# A nanobody against ribosomal protein S24e

The target was 30S ribosomal protein S24e from Methanomicrobiaceae.

Target sequence: MTTIDINFTKYEESVEMKRKDIEFTLNFEGAIPARKDILDEISLCYGAPQELVALDKLRTVRGKKQANGKARIYPDSQTMKRCEKKPRK

Starting nanobody, numbered sequentially along the chain: EVQLVESGGGVVQPGRSLRLSCAASGFTFRSYPMHWVRQAPGKGLEWIGNILIRGKANYNPSLKSLVTISRDDSTNTLYLQMNSLRAEDTAIYYCARDDPGVTPLDYWGKGTLVTVSS

This is the structural model for those sequences.
């Protein structure tokens, strides 16, 4: 499934981290969309390279075909590597 | 070069509606996501919502029933429709351009003041 029903619900900028912090909800009919497809959709929506988008583990909403997500968009790979040193968050 | 000019602010009575405009020039307007952000007196910046390149608008959930964002690419104009205005909506309203790979939002208007008062 390449079309994603995504709604962005929060946008913040972190001047200290030099990044854009976004939150969103996903609505889906079947299985949760693949991580790659979510990244592709965020990249297309914000016009950002996929490799500069860090996506957190989704949180499904019990009893609904819906999930909540958080992502960060970085200005360059150097900044991203520095800030994402511990991807186990 | 890049310019964003907000207009349409002013003093309005509670319960009224108001449409703000943001005139864009100096860049290919249709190729950028655009945001509306406001700052109430003594408060931090509050994101109102955005409108993405393909025209999908997204809203702060606390405001989504009160606001509508639209864009007219033929006139390079971004709009914010606000309904049922309340005193807490008193703020300076800014439009801002979202350039991929740039943090923070790279160009901002000077803002337009909306005062909601009896």
């Amino acid at each position: 499934m390449t079309t994603i029903d995504i709604n962005f619900t929060k946008y913040e900028e972190s001047v200290e981290m030099k990044r854009k912090d976004i939150e969103f909800t996903l609505n889906f009919e079947g299985a949760i969309p693949a991580r790659k497809d979510i990244l592709d959709e965020i990249s297309l929506c914000y016009g950002a390279p996929q490799e500069l988008v860090a996506l957190d583990k989704l949180r499904t909403v019990r009893g609904k075909k819906q999930a909540n997500g958080k992502a960060r968009i970085y200005p360059d790979s150097q900044t991203m590597k520095r800030c994402e040193k511990k991807p186990r968050k | 070069e890049v310019q964003l000019v907000e207009s349409g602010g002013g003093v309005v009575q509670p319960g009224r509606s108001l449409r703000l405009s943001c005139a864009a020039s100096g860049f290919t307007f249709r190729s950028y996501p655009m945001h509306w952000v406001r700052q109430a007196p003594g408060k931090g910046l509050e994101w109102i919502g955005n409108i993405l390149i393909r025209g999908k608008a997204n809203y702060n959930p606390s405001l989504k029933s009160l606001v509508t964002i639209s864009r007219d690419d033929s006139t390079n104009t971004l709009y914010l429709q606000m309904n049922s205005l309340r005193a807490e909506d008193t703020a300076i309203y800014y439009c801002a351009r979202d350039d991929p790979g740039v943090t923070p939002l790279d160009y901002w208007g000077k803002g337009t003041l909306v005062t909601v008062s009896s």

None of these binders was made or assayed; all structures and effects on binding are computed predictions.

## CDR2 and its neighboring loops

The first mutant combined L to D at position 52 with K to R at position 56, both in CDR2, and predicted binding was weaker. Binder L52 had rested against target F8, C45 and Y46, while binder K56 hydrogen-bonded to target N7. The mutant could not be placed reliably. Burying a charge against that largely hydrophobic patch was a plausible cost, though the mutations were not separated.

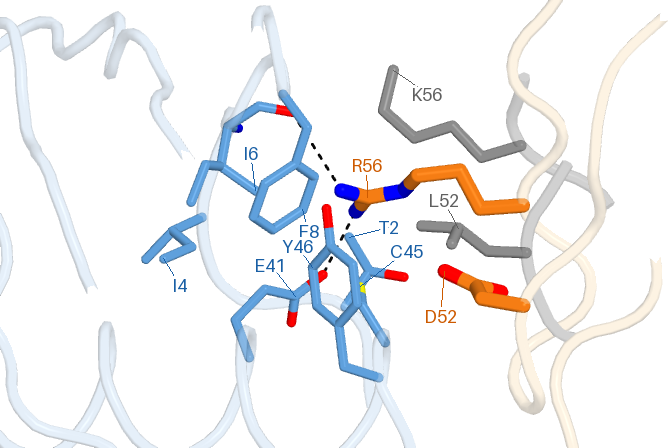
L to D at position 52 and K to R at position 56 near target F8, C45 and Y46, with old side chains gray, new ones orange and target residues blue. The close-ups each come from a single predicted structure, whose polar contacts are dashed; the text follows the consensus of the predictions, so the two can differ.

K to V at position 56, alone, was predicted to be deleterious. Lysine had lain along target N7, which a short, branched valine may not reach. No dependable pose emerged to confirm this.

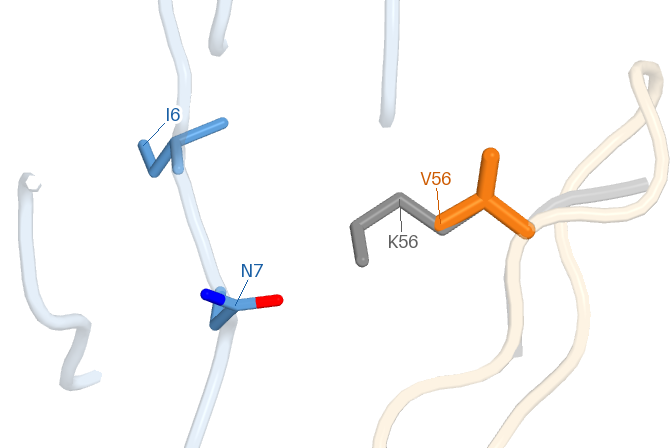
K to V at position 56, overlaid on the earlier pose, beside target I6 and N7.

Pairing H to Y at position 35 in CDR1 with P to N at position 104 in CDR3 gave what was expected to be a weaker binder. The histidine had packed against target Y11, whereas the proline only grazed target E13. The larger tyrosine might have crowded its neighbor, but the new geometry was uncertain.

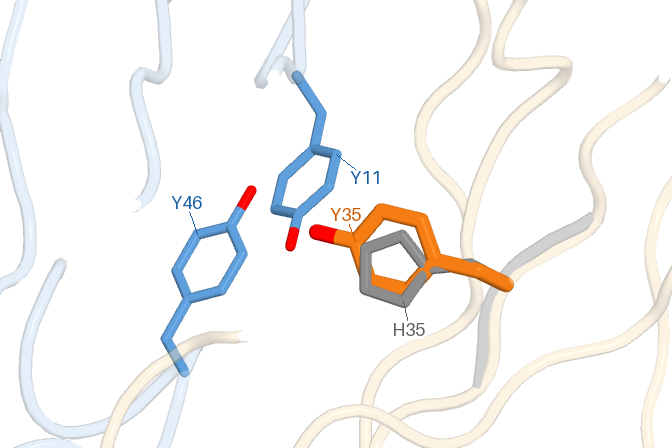
H to Y at position 35, overlaid on the earlier pose, with target Y11 and Y46.

With L to R at position 52 and T to E at position 103 in CDR3, predicted binding was weaker. A charge again replaced the leucine, and an acid replaced the threonine lying against target K18 and R19. Glutamate might seem to suit those basic residues, but there was no trustworthy structure showing a salt bridge.

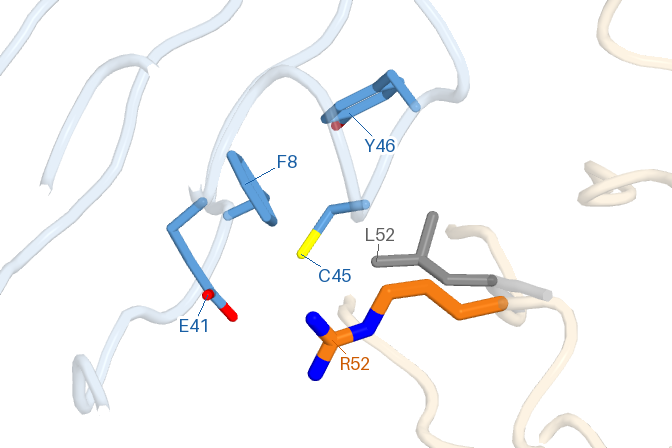
L to R at position 52, overlaid on the earlier pose, near target F8, E41, C45 and Y46.

L to W at position 52 with G to F at position 101 in CDR3 was predicted to be deleterious. The glycine had only brushed target P75, and neither new ring could be located with confidence. Tryptophan kept position 52 hydrophobic but was perhaps too bulky for the space leucine had filled.

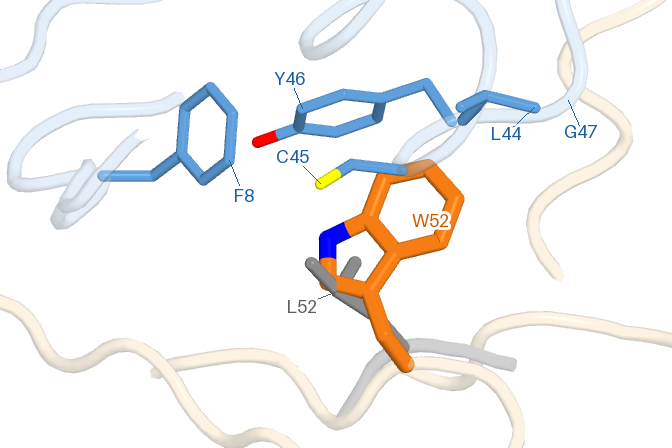
L to W at position 52, overlaid on the earlier pose, near target F8, C45 and Y46.

T to D at position 103, by itself, weakened predicted binding. No reliable pose was found, and the threonine's former contacts with target K18 and R19 did not explain the loss. Nearby positive charges were no guarantee that an acid would help.

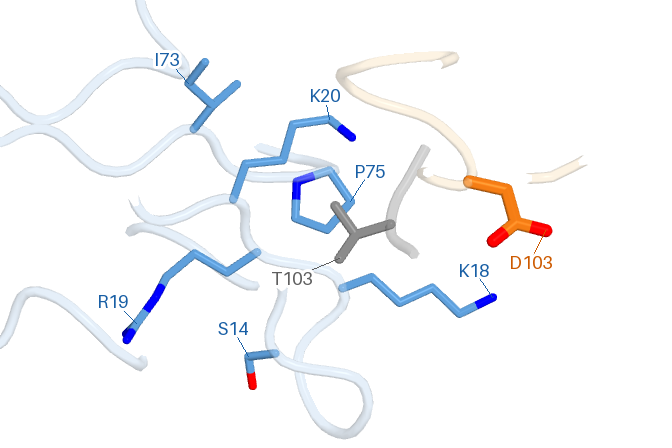
T to D at position 103 near target K18, R19 and K20.

N to V at position 58 in CDR2 with T to Q at position 103 was predicted to be neutral. Valine gave up a hydrogen bond to the backbone of target F8 but packed along target F8, T9 and K10, while glutamine made no lasting contact. Gains and losses may have balanced. The starting nanobody remained the current lead.

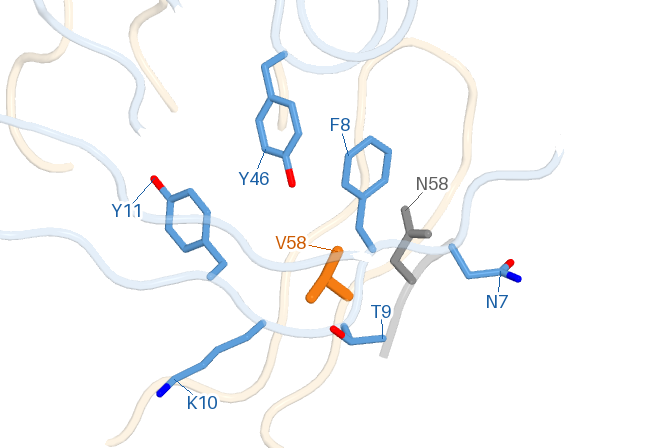
N to V at position 58 alongside target F8, T9 and K10.

## CDR3 and the surface around target Y46

The next mutant carried V to S at position 102 and P to E at position 104, and predicted binding was stronger. In this model, serine lost valine's backbone hydrogen bond to target K20, and glutamate found no steady partner, so local contacts did not explain the gain. In CDR2, binder I53 gained packing against target C45, and binder R54 against target L44 and C45, although binder K56 and N58 lost hydrogen bonds. The altered CDR3 may have let the nanobody settle differently. This mutant became the current lead.

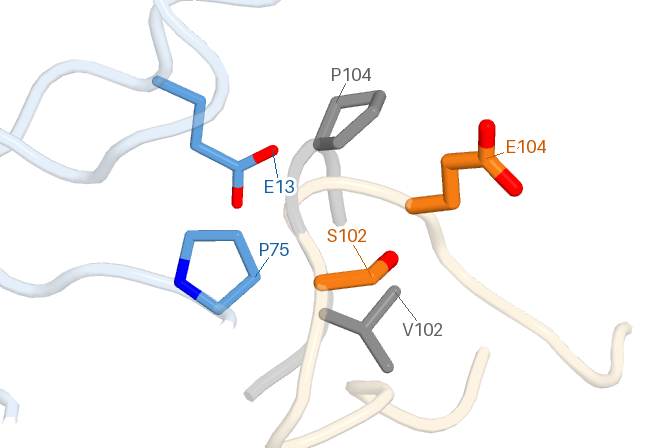
V to S at position 102 and P to E at position 104, with target E13 and P75.

P to V at position 33 in CDR1 with L to E at position 52 was predicted to be strongly deleterious. Both original residues had touched target Y46, and the mutant had no well-defined pose. Removing a rigid proline and adding a charge could each have disturbed packing around that ring.

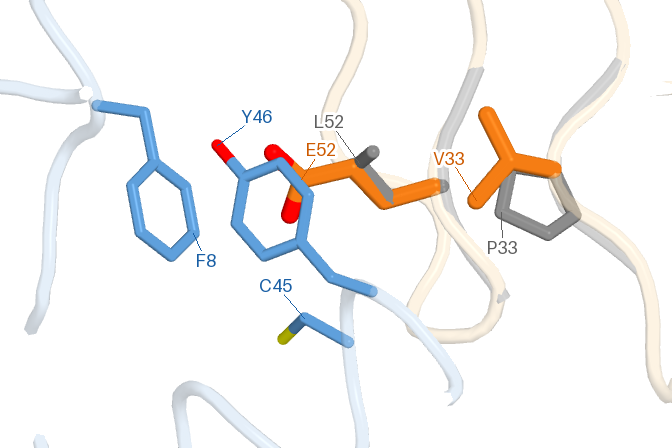
P to V at position 33 and L to E at position 52, overlaid on the earlier pose, near target F8, C45 and Y46.

Combining P to A at position 33 with G to K at position 101 made predicted binding far weaker. Alanine offered target Y46 less surface than proline, and lysine put a charge where glycine had skimmed target P75. Without a credible pose, the blame could not be assigned.

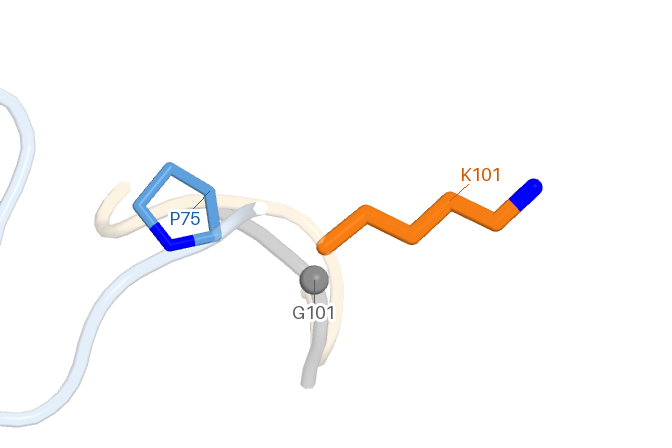
G to K at position 101, overlaid on the earlier pose, beside target P75.

L to V at position 52 with G to Y at position 101 was predicted to be beneficial, and both were carried forward. Valine retained leucine's contacts with target F8, C45 and Y46. Tyrosine reached target P49 and the target's own L52, nonpolar surface that glycine had not covered, and binder N50 regained a hydrogen bond to target Y46. The added ring was an appealing explanation, but neither mutation was tried alone.

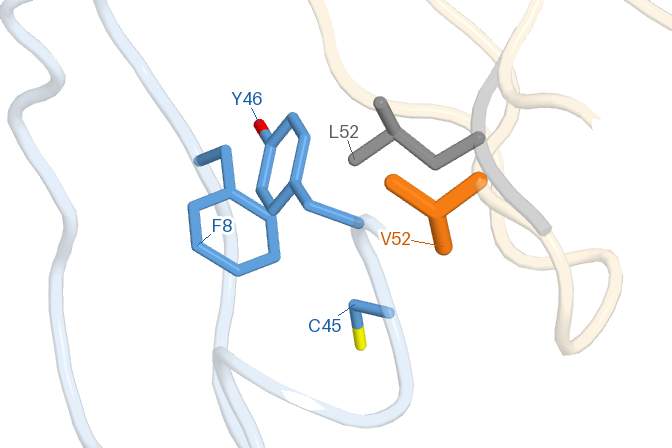
L to V at position 52 against target F8, C45 and Y46.

## Where CDR2 meets the target helix

I to L at position 53 was expected to give a stronger binder and became part of the current lead. Leucine kept both the packing and the backbone-to-backbone hydrogen bond with target C45, but dropped isoleucine's contact with target Y46. Meanwhile, binder R54 gained a salt bridge to target E41. Moving the side-chain branch away from the backbone may have eased the loop's fit against the helix.

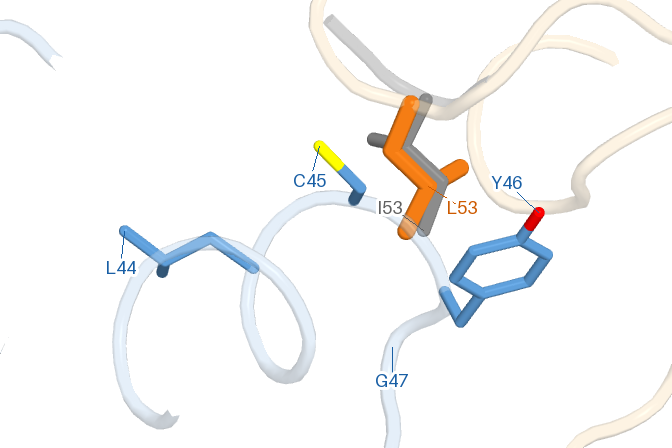
I to L at position 53 near target L44, C45 and Y46.

V to D at position 52 was predicted to be deleterious and was not kept. Aspartate still touched target C45 but lost target F8 and Y46. Binder N50 also lost its hydrogen bond to target Y46, and binder L53 lost its hold on target C45. This isolated change suggested that a hydrophobic residue here supported the neighboring contacts as well as its own.

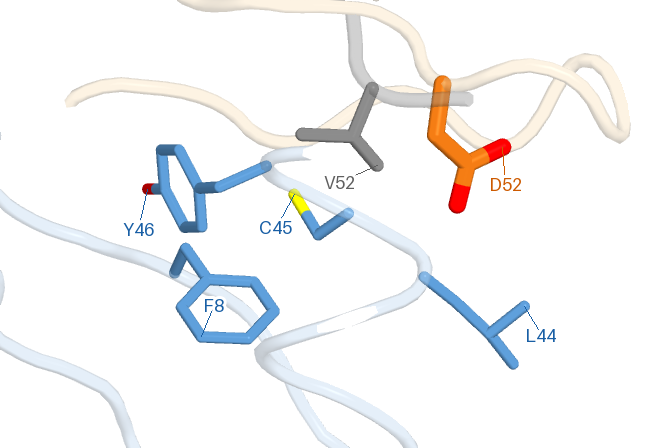
V to D at position 52 near target F8, C45 and Y46.

## Along CDR3

With T to P at position 103, predicted binding was stronger, and the mutant became the current lead. By this stage threonine lay against target K18 and P75, and proline did the same, so contacts did not account for the gain. Proline restricts backbone motion and may have steadied CDR3 in its bound shape.

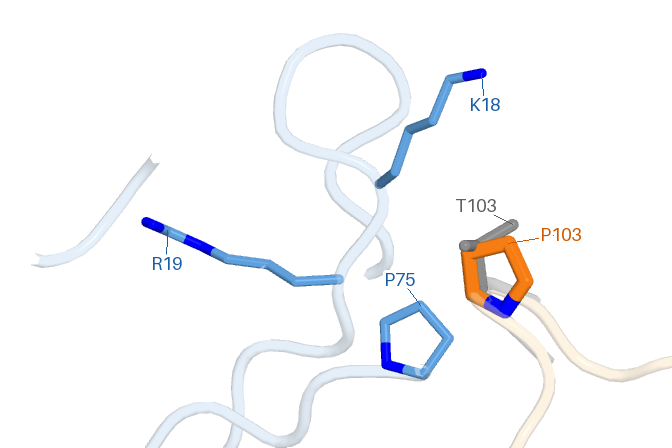
T to P at position 103 near target K18, R19 and P75.

L to I at position 53 with L to E at position 105 was expected to produce a much weaker binder. The first mutation reversed the earlier gain beside target C45. The second replaced a leucine that packed against target Y11 and made a backbone hydrogen bond to target E13. Lost packing and repulsion between glutamates were both plausible, although the pose was unresolved.

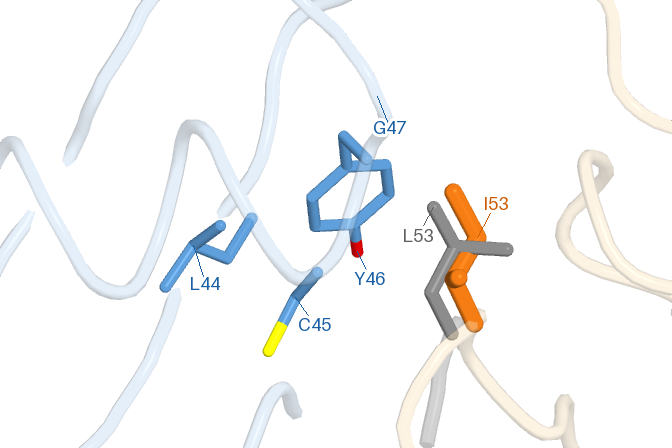
L to I at position 53 near target L44, C45 and Y46.

N to D at position 58 with Y to R at position 101 was predicted to be strongly deleterious. Unlike asparagine, charged aspartate has no side-chain donor to offer the backbone of target F8, and arginine removed the ring covering target P49 and L52. Either could have mattered; the complex could not be modelled reliably.

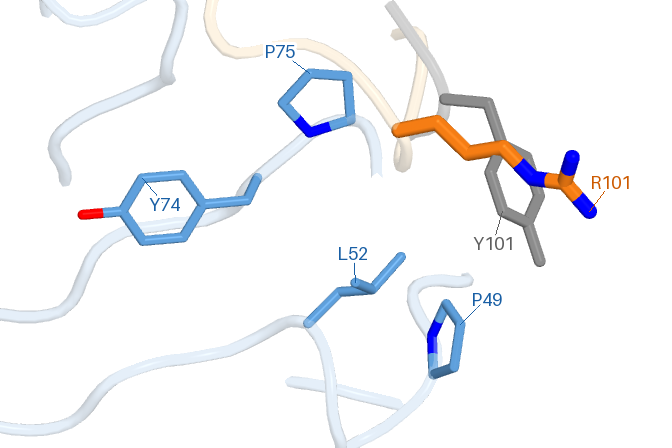
Y to R at position 101, overlaid on the earlier pose, near target P49, L52 and P75.

After P to R at position 100 and S to G at position 102, predicted binding was far weaker. Arginine made only glancing contacts where proline had fitted against target G47 and A48. Glycine lost the backbone hydrogen bond to target K20 that serine made in the current lead. Binder W47 and N50 also lost contacts, despite some new packing elsewhere. Both mutations free the backbone, so CDR3 may have become too loose.

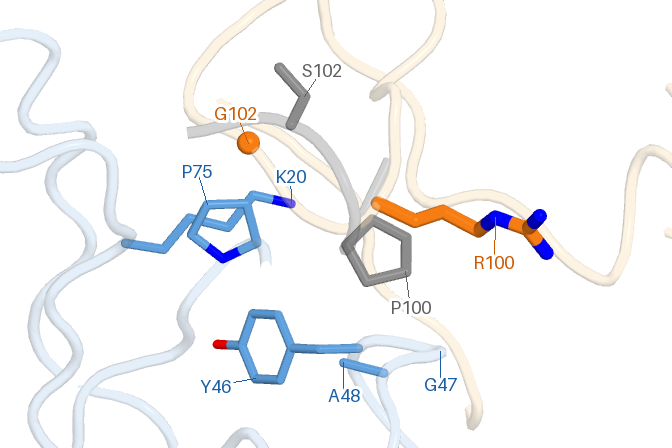
P to R at position 100 and S to G at position 102, with target K20, G47 and A48.

## The whole interface

The best design was the lead that acquired proline at position 103. It differed from the start by carrying V52, L53, Y101, S102, P103 and E104. Its predicted binding was far stronger, and its interface was modelled with confidence.

Final sequence: EVQLVESGGGVVQPGRSLRLSCAASGFTFRSYPMHWVRQAPGKGLEWIGNIVLRGKANYNPSLKSLVTISRDDSTNTLYLQMNSLRAEDTAIYYCARDDPYSPELDYWGKGTLVTVSS

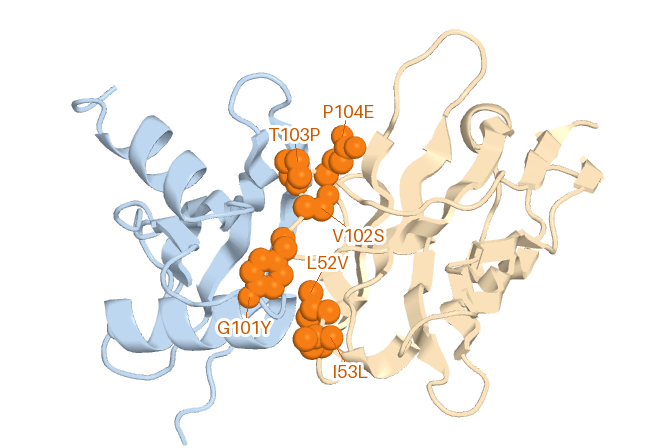
The final complex, with the target pale blue, the binder pale orange and side chains that differ from the start as orange spheres.

At the target helix, the predictions favored modest aliphatic side chains: binder V52 against target C45 and Y46, and binder L53 against target C45. Around them, binder P33 and N50 engaged target Y46, and binder R54 paired with target E41. Along the target strand from I6 to E13, they favored keeping binder K56 and N58 for hydrogen bonds and binder H35, W47, P61 and L105 for packing.

In CDR3, the favored combination had prolines at positions 100 and 103, tyrosine at 101 over target P49 and L52, and a grip on target K20 through a salt bridge from binder D98 and the backbones of binder D99 and S102. Binder E104 sat near the like-charged target E13, so its own value was unclear.

The predictions argued most directly against aspartate at position 52 or 103 and valine at 56. Paired mutations also cautioned against other charges or great bulk at 52, charges at 101 or 105, and removing the prolines at 33 and 100.